User: What is the target, and where does the binder sit on it?

Target sequence: MMNRRVLYTRLRAALVLYTCSAGMVSANAATQPAPLDPGARVQVGFSPAGTAQQTVLDAIASARQEVLVAAFNFTSRPVAKALLDAKKRGVEVRVVADKKANSNYTAVTYLANQGVAVALNDNYKYMHQKFLVVDGQSVETGSFNYSAGAAKSSNAENVIWLINVPSVAAQYRQEFVRLWQESTPLSPRY

Starting binder: DDDDEDFDESFRKHFREGLRAHGMKDPDSVDFKNVDSDALIAQFPGASPFFLLFLRDFLMELQSR

In silico complex, binder last:
């Protein structure tokens, strides 16, 4: 590591300043709630009212650069269409989905066949997360699987979409990357 | 919207491949707009429940228009 000496010099200078204020880097700062990013906005949605699916679709439609999807089961045609429409706009789309909940000829295999980067995760009993990270700036999350059941009258679901929250989005993107790196890419088949 | 029509056709192709892989001899004969969803799904009791859920969701949405 050619930069370790320069890194140690910078850390030692910062450490001299921080040894006078060692309490400022205590573990308590890492565990406390933080204020939302300035200018953050929020949209919420629920099933069966239909606003949960609409909020998910609104989040994907807002994308201009990147959509990262963590999914348990993925059976929704409208969500799959929205992701492919984003890809057609030039948005980079990546999906990590639970392997056991997403067999061949499901929405995730369809997306892979359409050229979307898809990976399957089989490292947990359930890879049960359900979130979007959009443009490194917004996050959608909640109980909503990207499925018809979650959109229709059979399920009670909740969704929150946090808009203009780059600090929150960075944490979710980091979790997506962790899931992605331990998952197996799904090759296009048809 | 023309994109919606192209999208529906790509889903039909996807589901026809799924039906063929599960042993249907003539999946191209299936009229997805009008098929009895329960009768179609009953032909594949050993198929993945997630494939059948995805197919049922597509049929319900297509047939509700």
């Amino acid at each position: 590591m050619m930069n370790r000496r320069v890194l140690y010099t910078r850390l030692r200078a910062a450490l001299v300043l921080y040894t006078c204020s060692a309490g400022m880097v205590s573990a308590n700062a890492a565990t406390q709630p933080a204020p939302l990013d300035p200018g953050a906005r929020v949209q919420v949605g629920f099933s069966p009212a239909g606003t949960a699916q609409q909020t998910v679709l609104d989040a994907i439609a807002s994308a201009r650069q990147e959509v990262l999807v963590a999914a348990f089961n993925f059976t929704s045609r409208p969500v799959a269409k929205a992701l492919l429409d984003a890809k057609k706009r030039g948005v980079e789309v990546r999906v990590v989905a639970d392997k056991k909940a997403n067999s061949n000829y499901t929405a995730v295999t369809y997306l892979a066949n359409q050229g979307v980067a898809v990976a399957l995760n089989d490292n947990y009993k359930y890879m049960h997360q359900k979130f979007l990270v959009v443009d490194g700036q917004s996050v959608e999350t909640g109980s909503f699987n990207y499925s018809a059941g979650a959109a229709k009258s059979s399920n009670a679901e909740n969704v929150i979409w946090l808009i203009n929250v780059p600090s929150v989005a960075a944490q979710y993107r980091q979790e997506f990357v962790r899931l992605w790196q331990e998952s197996t890419p799904l090759s296009p088949r048809y | 919207d023309d994109d919606d029509e192209d999208f529906d056709e790509s889903f039909r192709k996807h589901f026809r491949e799924g039906l063929r892989a599960h042993g249907m001899k003539d999946p191209d004969s299936v009229d997805f707009k009008n098929v009895d969803s329960d009768a179609l799904i009953a032909q594949f009791p050993g198929a993945s429940p997630f494939f059948l859920l995805f197919l049922r969701d597509f049929l319900m949405e297509l047939q509700s228009r």

Expert: The target is a phospholipase D family protein from Enterobacterales, possibly a single domain. The 65-residue minibinder lays helices 1 and 3 across a site combining basic residues, target R77 and K81, with aromatic ones, target Y105 and Y110. Every structure and binding outcome here comes from computation rather than experiment.

User: Does F11→N/F54→L in the binder weaken or strengthen binding?

Expert: It greatly weakens predicted binding. F11 in helix 1 rests against target R77 and Y110, while F54 in helix 3 covers target T75 and Y105 through A107. The candidate has no reliable pose. Lost aromatic packing is a likely cause, though the two effects cannot be separated. The start remains the working design.

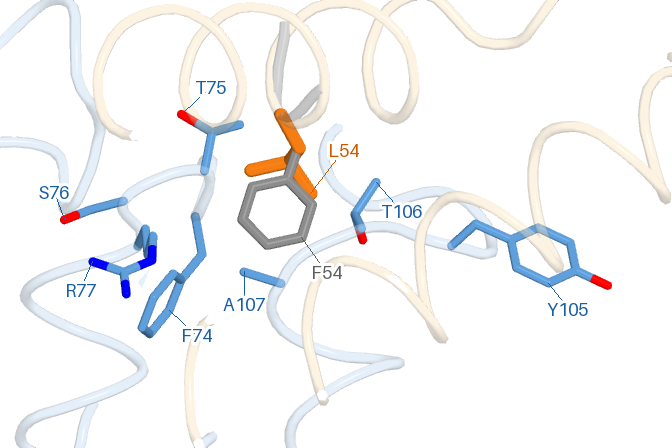
F54→L is overlaid on the earlier pose near target T75, Y105 and T106, with the old side chain gray, the new orange and target residues blue. Throughout, dashed lines are the polar contacts of just the one model drawn; the text follows the consensus of the predictions, so the two can differ.

User: Does R65→V do anything to binding at all?

Expert: Not really, it's predicted to be neutral, so R65 stays. Valine removes a terminal positive charge near target R77 but makes no lasting contact, and binder E61 loses its salt bridge to that arginine. These effects may cancel.

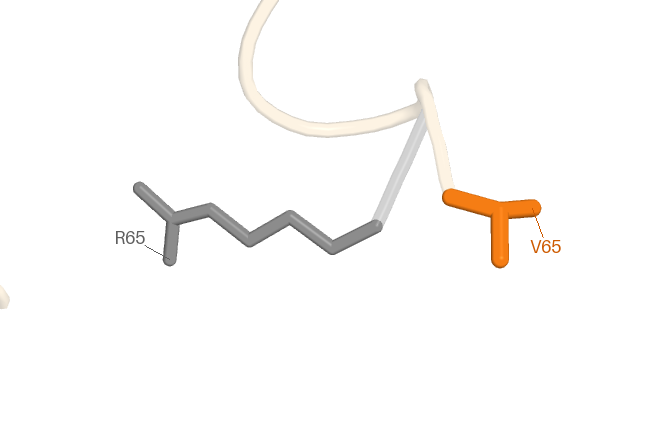
R65→V is shown with the old binder overlaid on the new pose and no target residue close enough to draw.

User: What is the expected effect of F50→S?

Expert: It is expected to enhance binding, and joins the working design. In helix 3, phenylalanine leans on target K100 and A101. Serine touches target A101 and N102 and hydrogen bonds to the backbone and side chain of target S103, while binder L53 gains packing against target N73 and T75. A small hydroxyl seems to suit this polar loop.

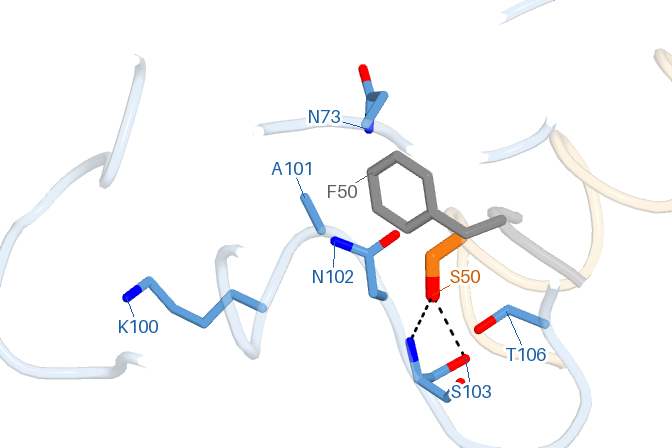
F50→S is shown beside target K100, A101, N102 and S103.

User: Is the D8→L candidate a stronger binder than the working design, or a weaker one?

Expert: A much weaker one in the prediction, so it is set aside. D8 in helix 1 forms a salt bridge with target R77, and with leucine the binder cannot be placed with confidence. This design apparently depends on that charge pairing.

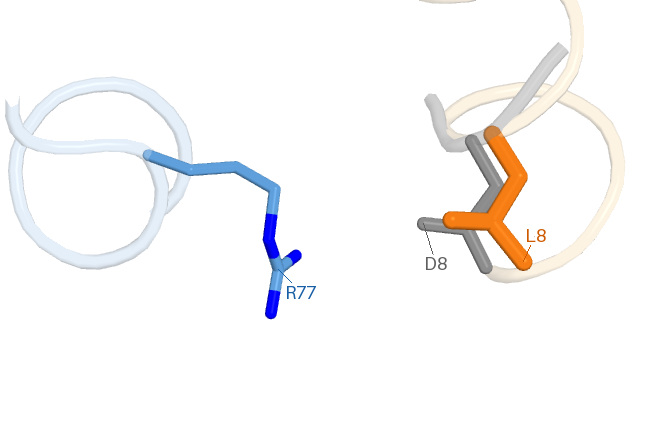
D8→L is shown beside target R77.

User: Is D57→F/S64→R bad news for binding?

Expert: Yes, predicted binding falls. D57 in helix 3 hydrogen bonds to target T75 and the backbone of target A148, whereas phenylalanine only lies against target A148 and G149. In the binder's tail, arginine replaces a hydrogen bond to target K152 with a like charge nearby. Either could hurt, despite new contacts between binder H14 and target Y190, and neither is kept.

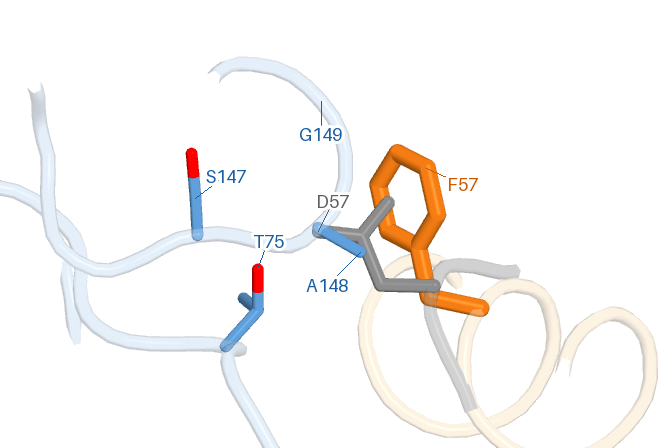
D57→F is shown with target T75, S147, A148 and G149.

User: Is it correct that H14→L outperforms the working design?

Expert: No, it is predicted to underperform. H14 in helix 1 nestles among target Y105, T109 and Y110, hydrogen bonding to T109 and the target's T106 backbone. Leucine keeps the packing but cannot make those bonds, and binder S10 loses its bond to target Y110. Hydrophobic contact alone seems insufficient, so histidine stays.

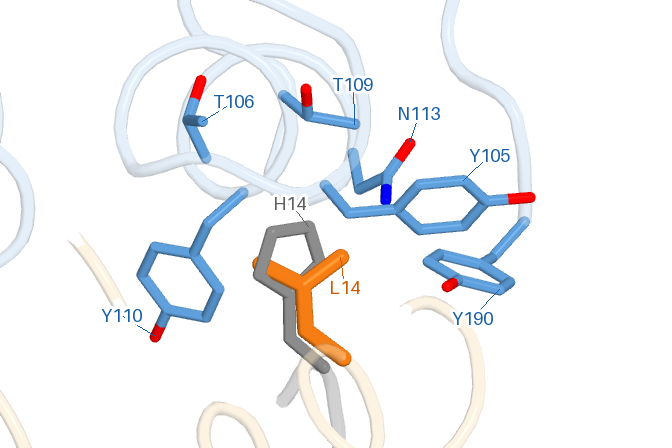
H14→L is shown among target Y105, T106, T109 and Y110.

User: Does H14→R/A21→I weaken or strengthen binding?

Expert: It sharply weakens modelled binding and is dropped. Both original helix 1 residues touch target Y105, and H14 adds its hydrogen bonds. No dependable pose emerges for the candidate, so contacts cannot tell whether the long, charged arginine or the bulkier isoleucine is responsible.

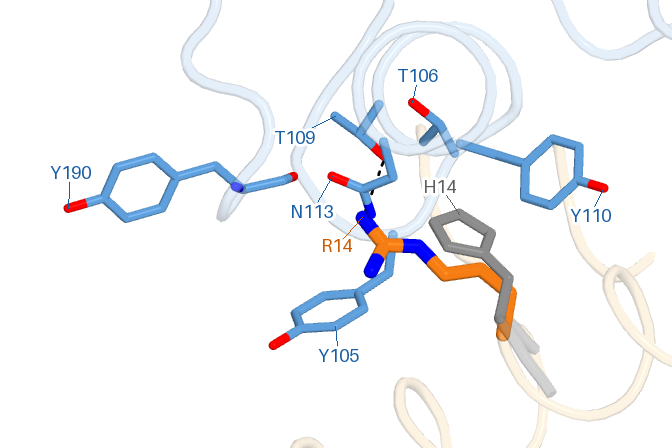
H14→R is shown near target Y105, T109 and Y110.

User: Does D3→M/S10→H do anything to binding?

Expert: Yes, it is predicted to weaken it greatly, and is not kept. In helix 1, D3 only grazes target K88, while methionine lies against target K81. Histidine touches target Y110 but lacks serine's hydrogen bond to it. That loss may matter, though neither substitution is isolated.

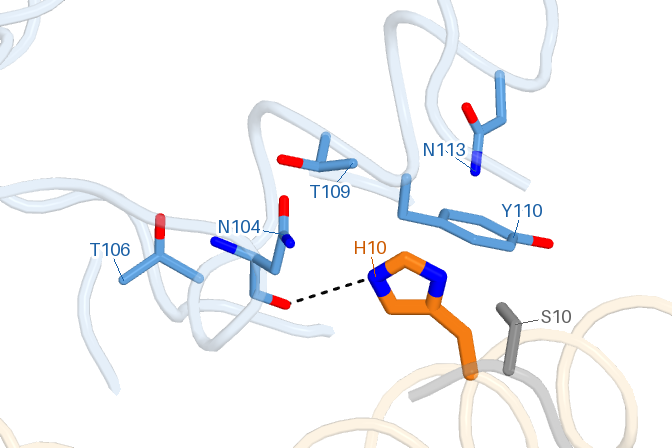
S10→H is shown near target T109, Y110 and N113, with the old binder overlaid on the new pose.

User: In short, what should D3→G do to binding?

Expert: It is expected to have essentially no effect. Aspartate and glycine both merely brush target K88, suggesting that this side chain contributes little. The working design keeps D3.

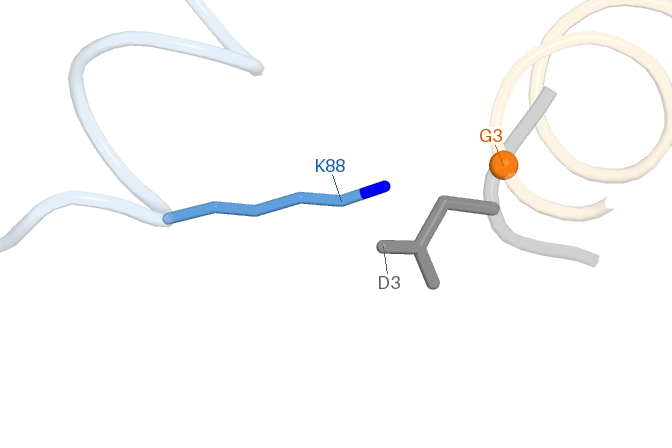
D3→G is shown beside target K88.

User: Which better describes H14→W/D57→T, a stronger binder or a weaker one?

Expert: A far weaker one, as computed, so it is set aside. Tryptophan keeps the bond to target T106's backbone, loses that to target T109 and reaches target N113 and Y190. Threonine still touches target T75 and A148 but makes neither of aspartate's hydrogen bonds. This pair alone cannot show which loss matters.

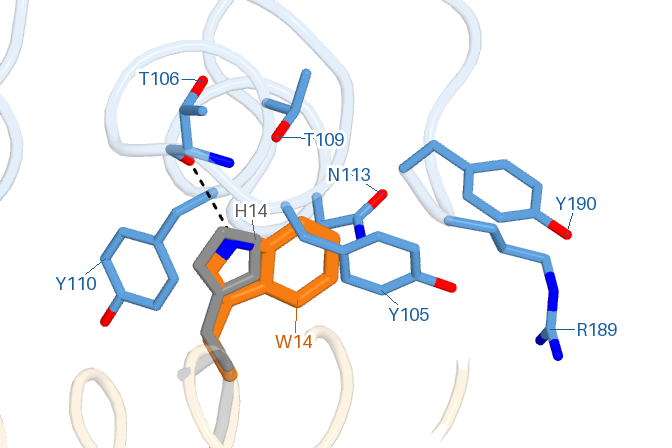
H14→W is shown among target Y105, T109, Y110, N113 and Y190.

User: Is F7→W/H14→W bad news for binding?

Expert: Yes, modelled binding declines, and the pair is dropped. F7 in helix 1 fits against target R77, K81, L84 and Y110, but W7 retains only K81 and L84, perhaps because its larger ring fits poorly. Binder W14 again keeps the backbone bond and lacks the one to target T109.

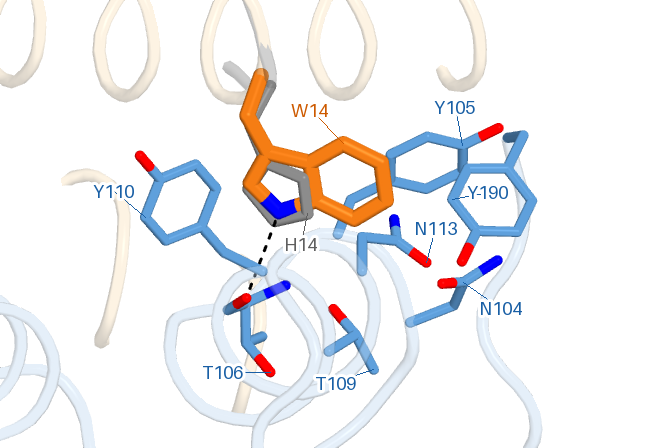
H14→W is shown with target Y105, T106, Y110 and N113.

User: Is it correct to say that E17→D outperforms the working design?

Expert: No, predicted performance is on par. Either acid rests against target Y105 from helix 1, so the shorter reach seems unimportant. E17 stays.

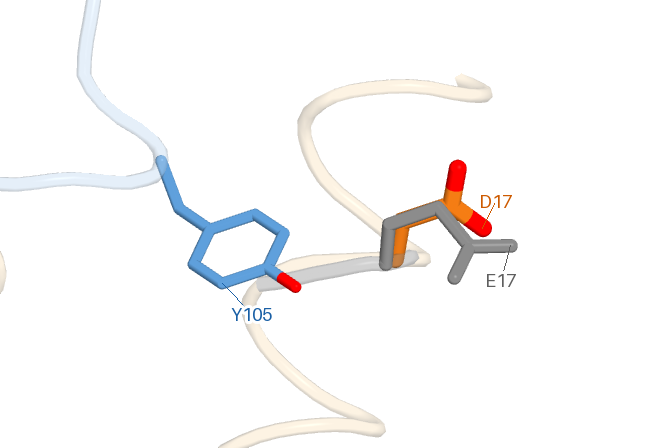
E17→D is shown beside target Y105.

User: Does H14→L/D57→S weaken or strengthen binding?

Expert: It weakens predicted binding severely and is not kept. Leucine forfeits the hydrogen bonds to target T106 and T109, and serine scarcely reaches target T75 and A148. The drop exceeds that for H14→L alone, suggesting that binder D57's bonds matter too.

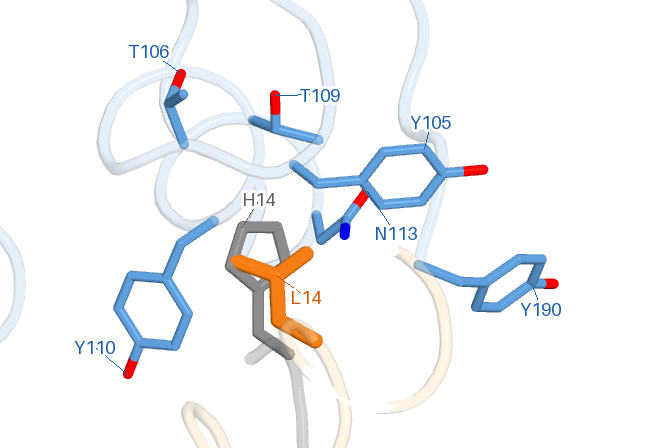
H14→L is shown near target Y105, Y110 and Y190.

User: Does H14→W alone do anything at all?

Expert: Not really, it's neutral in the prediction, and H14 stays. Tryptophan preserves the bond to target T106's backbone, and added packing against target N113 and Y190 may offset the lost bond to target T109. This points to D57→T and F7→W as the liabilities in their pairings with it.

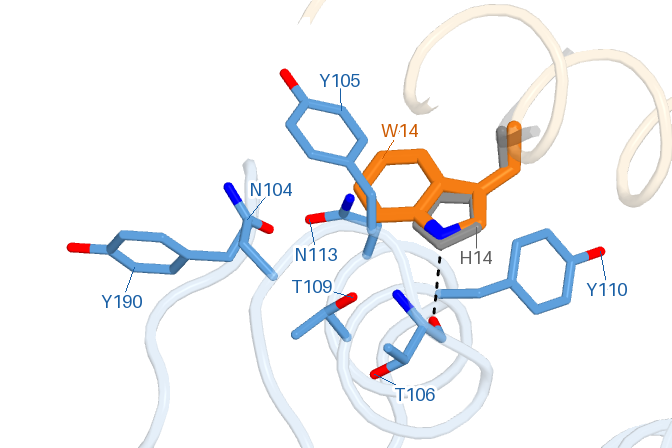
H14→W is shown among target Y105, T106, T109, N113 and Y190.

User: What is the expected effect of L62→E?

Expert: It is expected to enhance binding greatly, and enters the working design. Leucine in helix 3 has no consistent target contact, whereas glutamate forms a salt bridge with target R77. Binder E61 gives up its own bridge and settles against target R77 and A148. The new arrangement apparently outweighs the positive charge of binder R12, now close to that arginine.

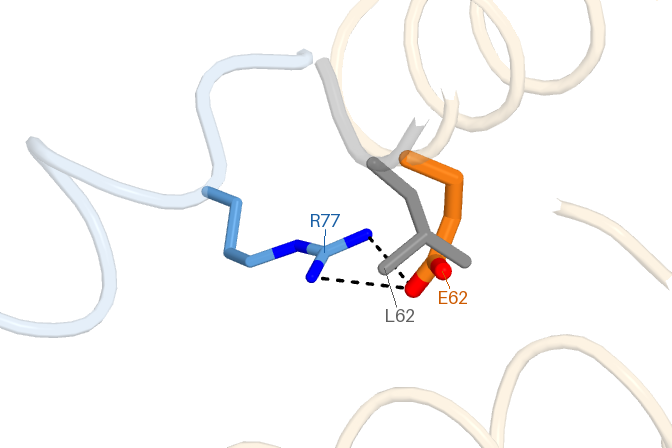
L62→E is shown beside target R77.

User: Is D8→L/F15→V a stronger binder than this working design, or a weaker one?

Expert: A stronger one, as modelled, and both substitutions are kept. Leucine trades the salt bridge with target R77 for packing against it, while position 15, also in helix 1, has no stable target contact before or after. D8→L fares badly earlier, but binder E62 may now satisfy the arginine's charge, freeing leucine to cover its hydrocarbon stem. F15→V could also contribute, so neither gets sole credit.

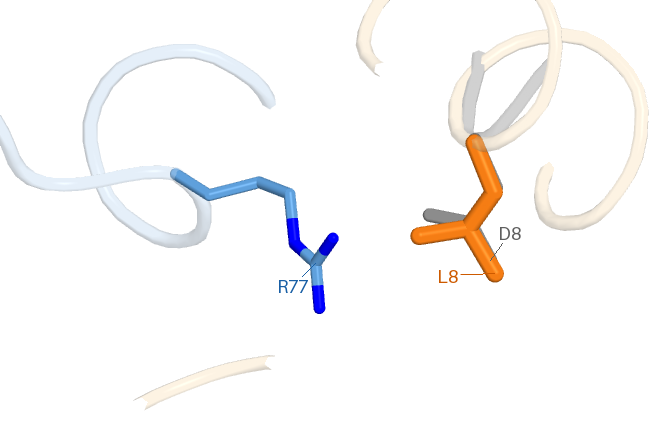
D8→L is shown next to target R77.

User: Which design comes out best overall?

Expert: The one carrying D8→L/F15→V/F50→S/L62→E, which has a confidently modelled interface and is predicted to bind far better than the start.

Its sequence: DDDDEDFLESFRKHVREGLRAHGMKDPDSVDFKNVDSDALIAQFPGASPSFLLFLRDFLMEEQSR

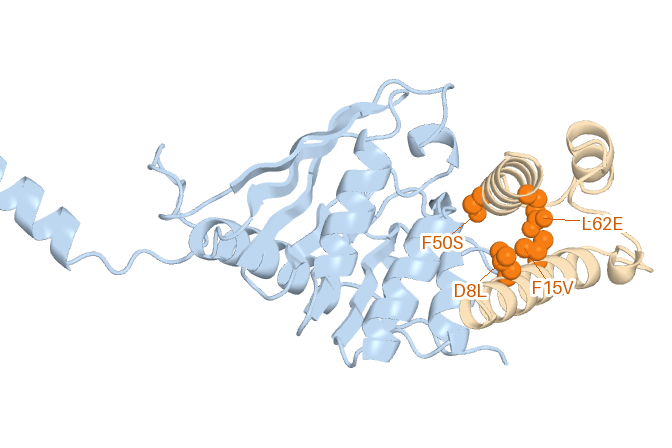
The whole complex shows the target in pale blue and the binder in pale orange, with side chains that differ from the start as orange spheres.

User: What does this target want from a binder?

Expert: The predictions favor an acid paired with target R77, best supplied here by binder E62, with L8 packed alongside in a design that also carries V15. They favor a small hydrogen-bonding serine at binder position 50 for target S103, and aspartate at 57 for target T75 and A148. Binder position 14 suits histidine or tryptophan, rings that both pack and bond to target T106's backbone. Phenylalanines at binder positions 7, 11 and 54 and serine at 10 look worth keeping, though that evidence comes from paired substitutions.

They disfavor leucine at 14, giving up the hydrogen bonds at 57, and D8→L on its own before E62 is present. D3→G, E17→D and R65→V make little predicted difference.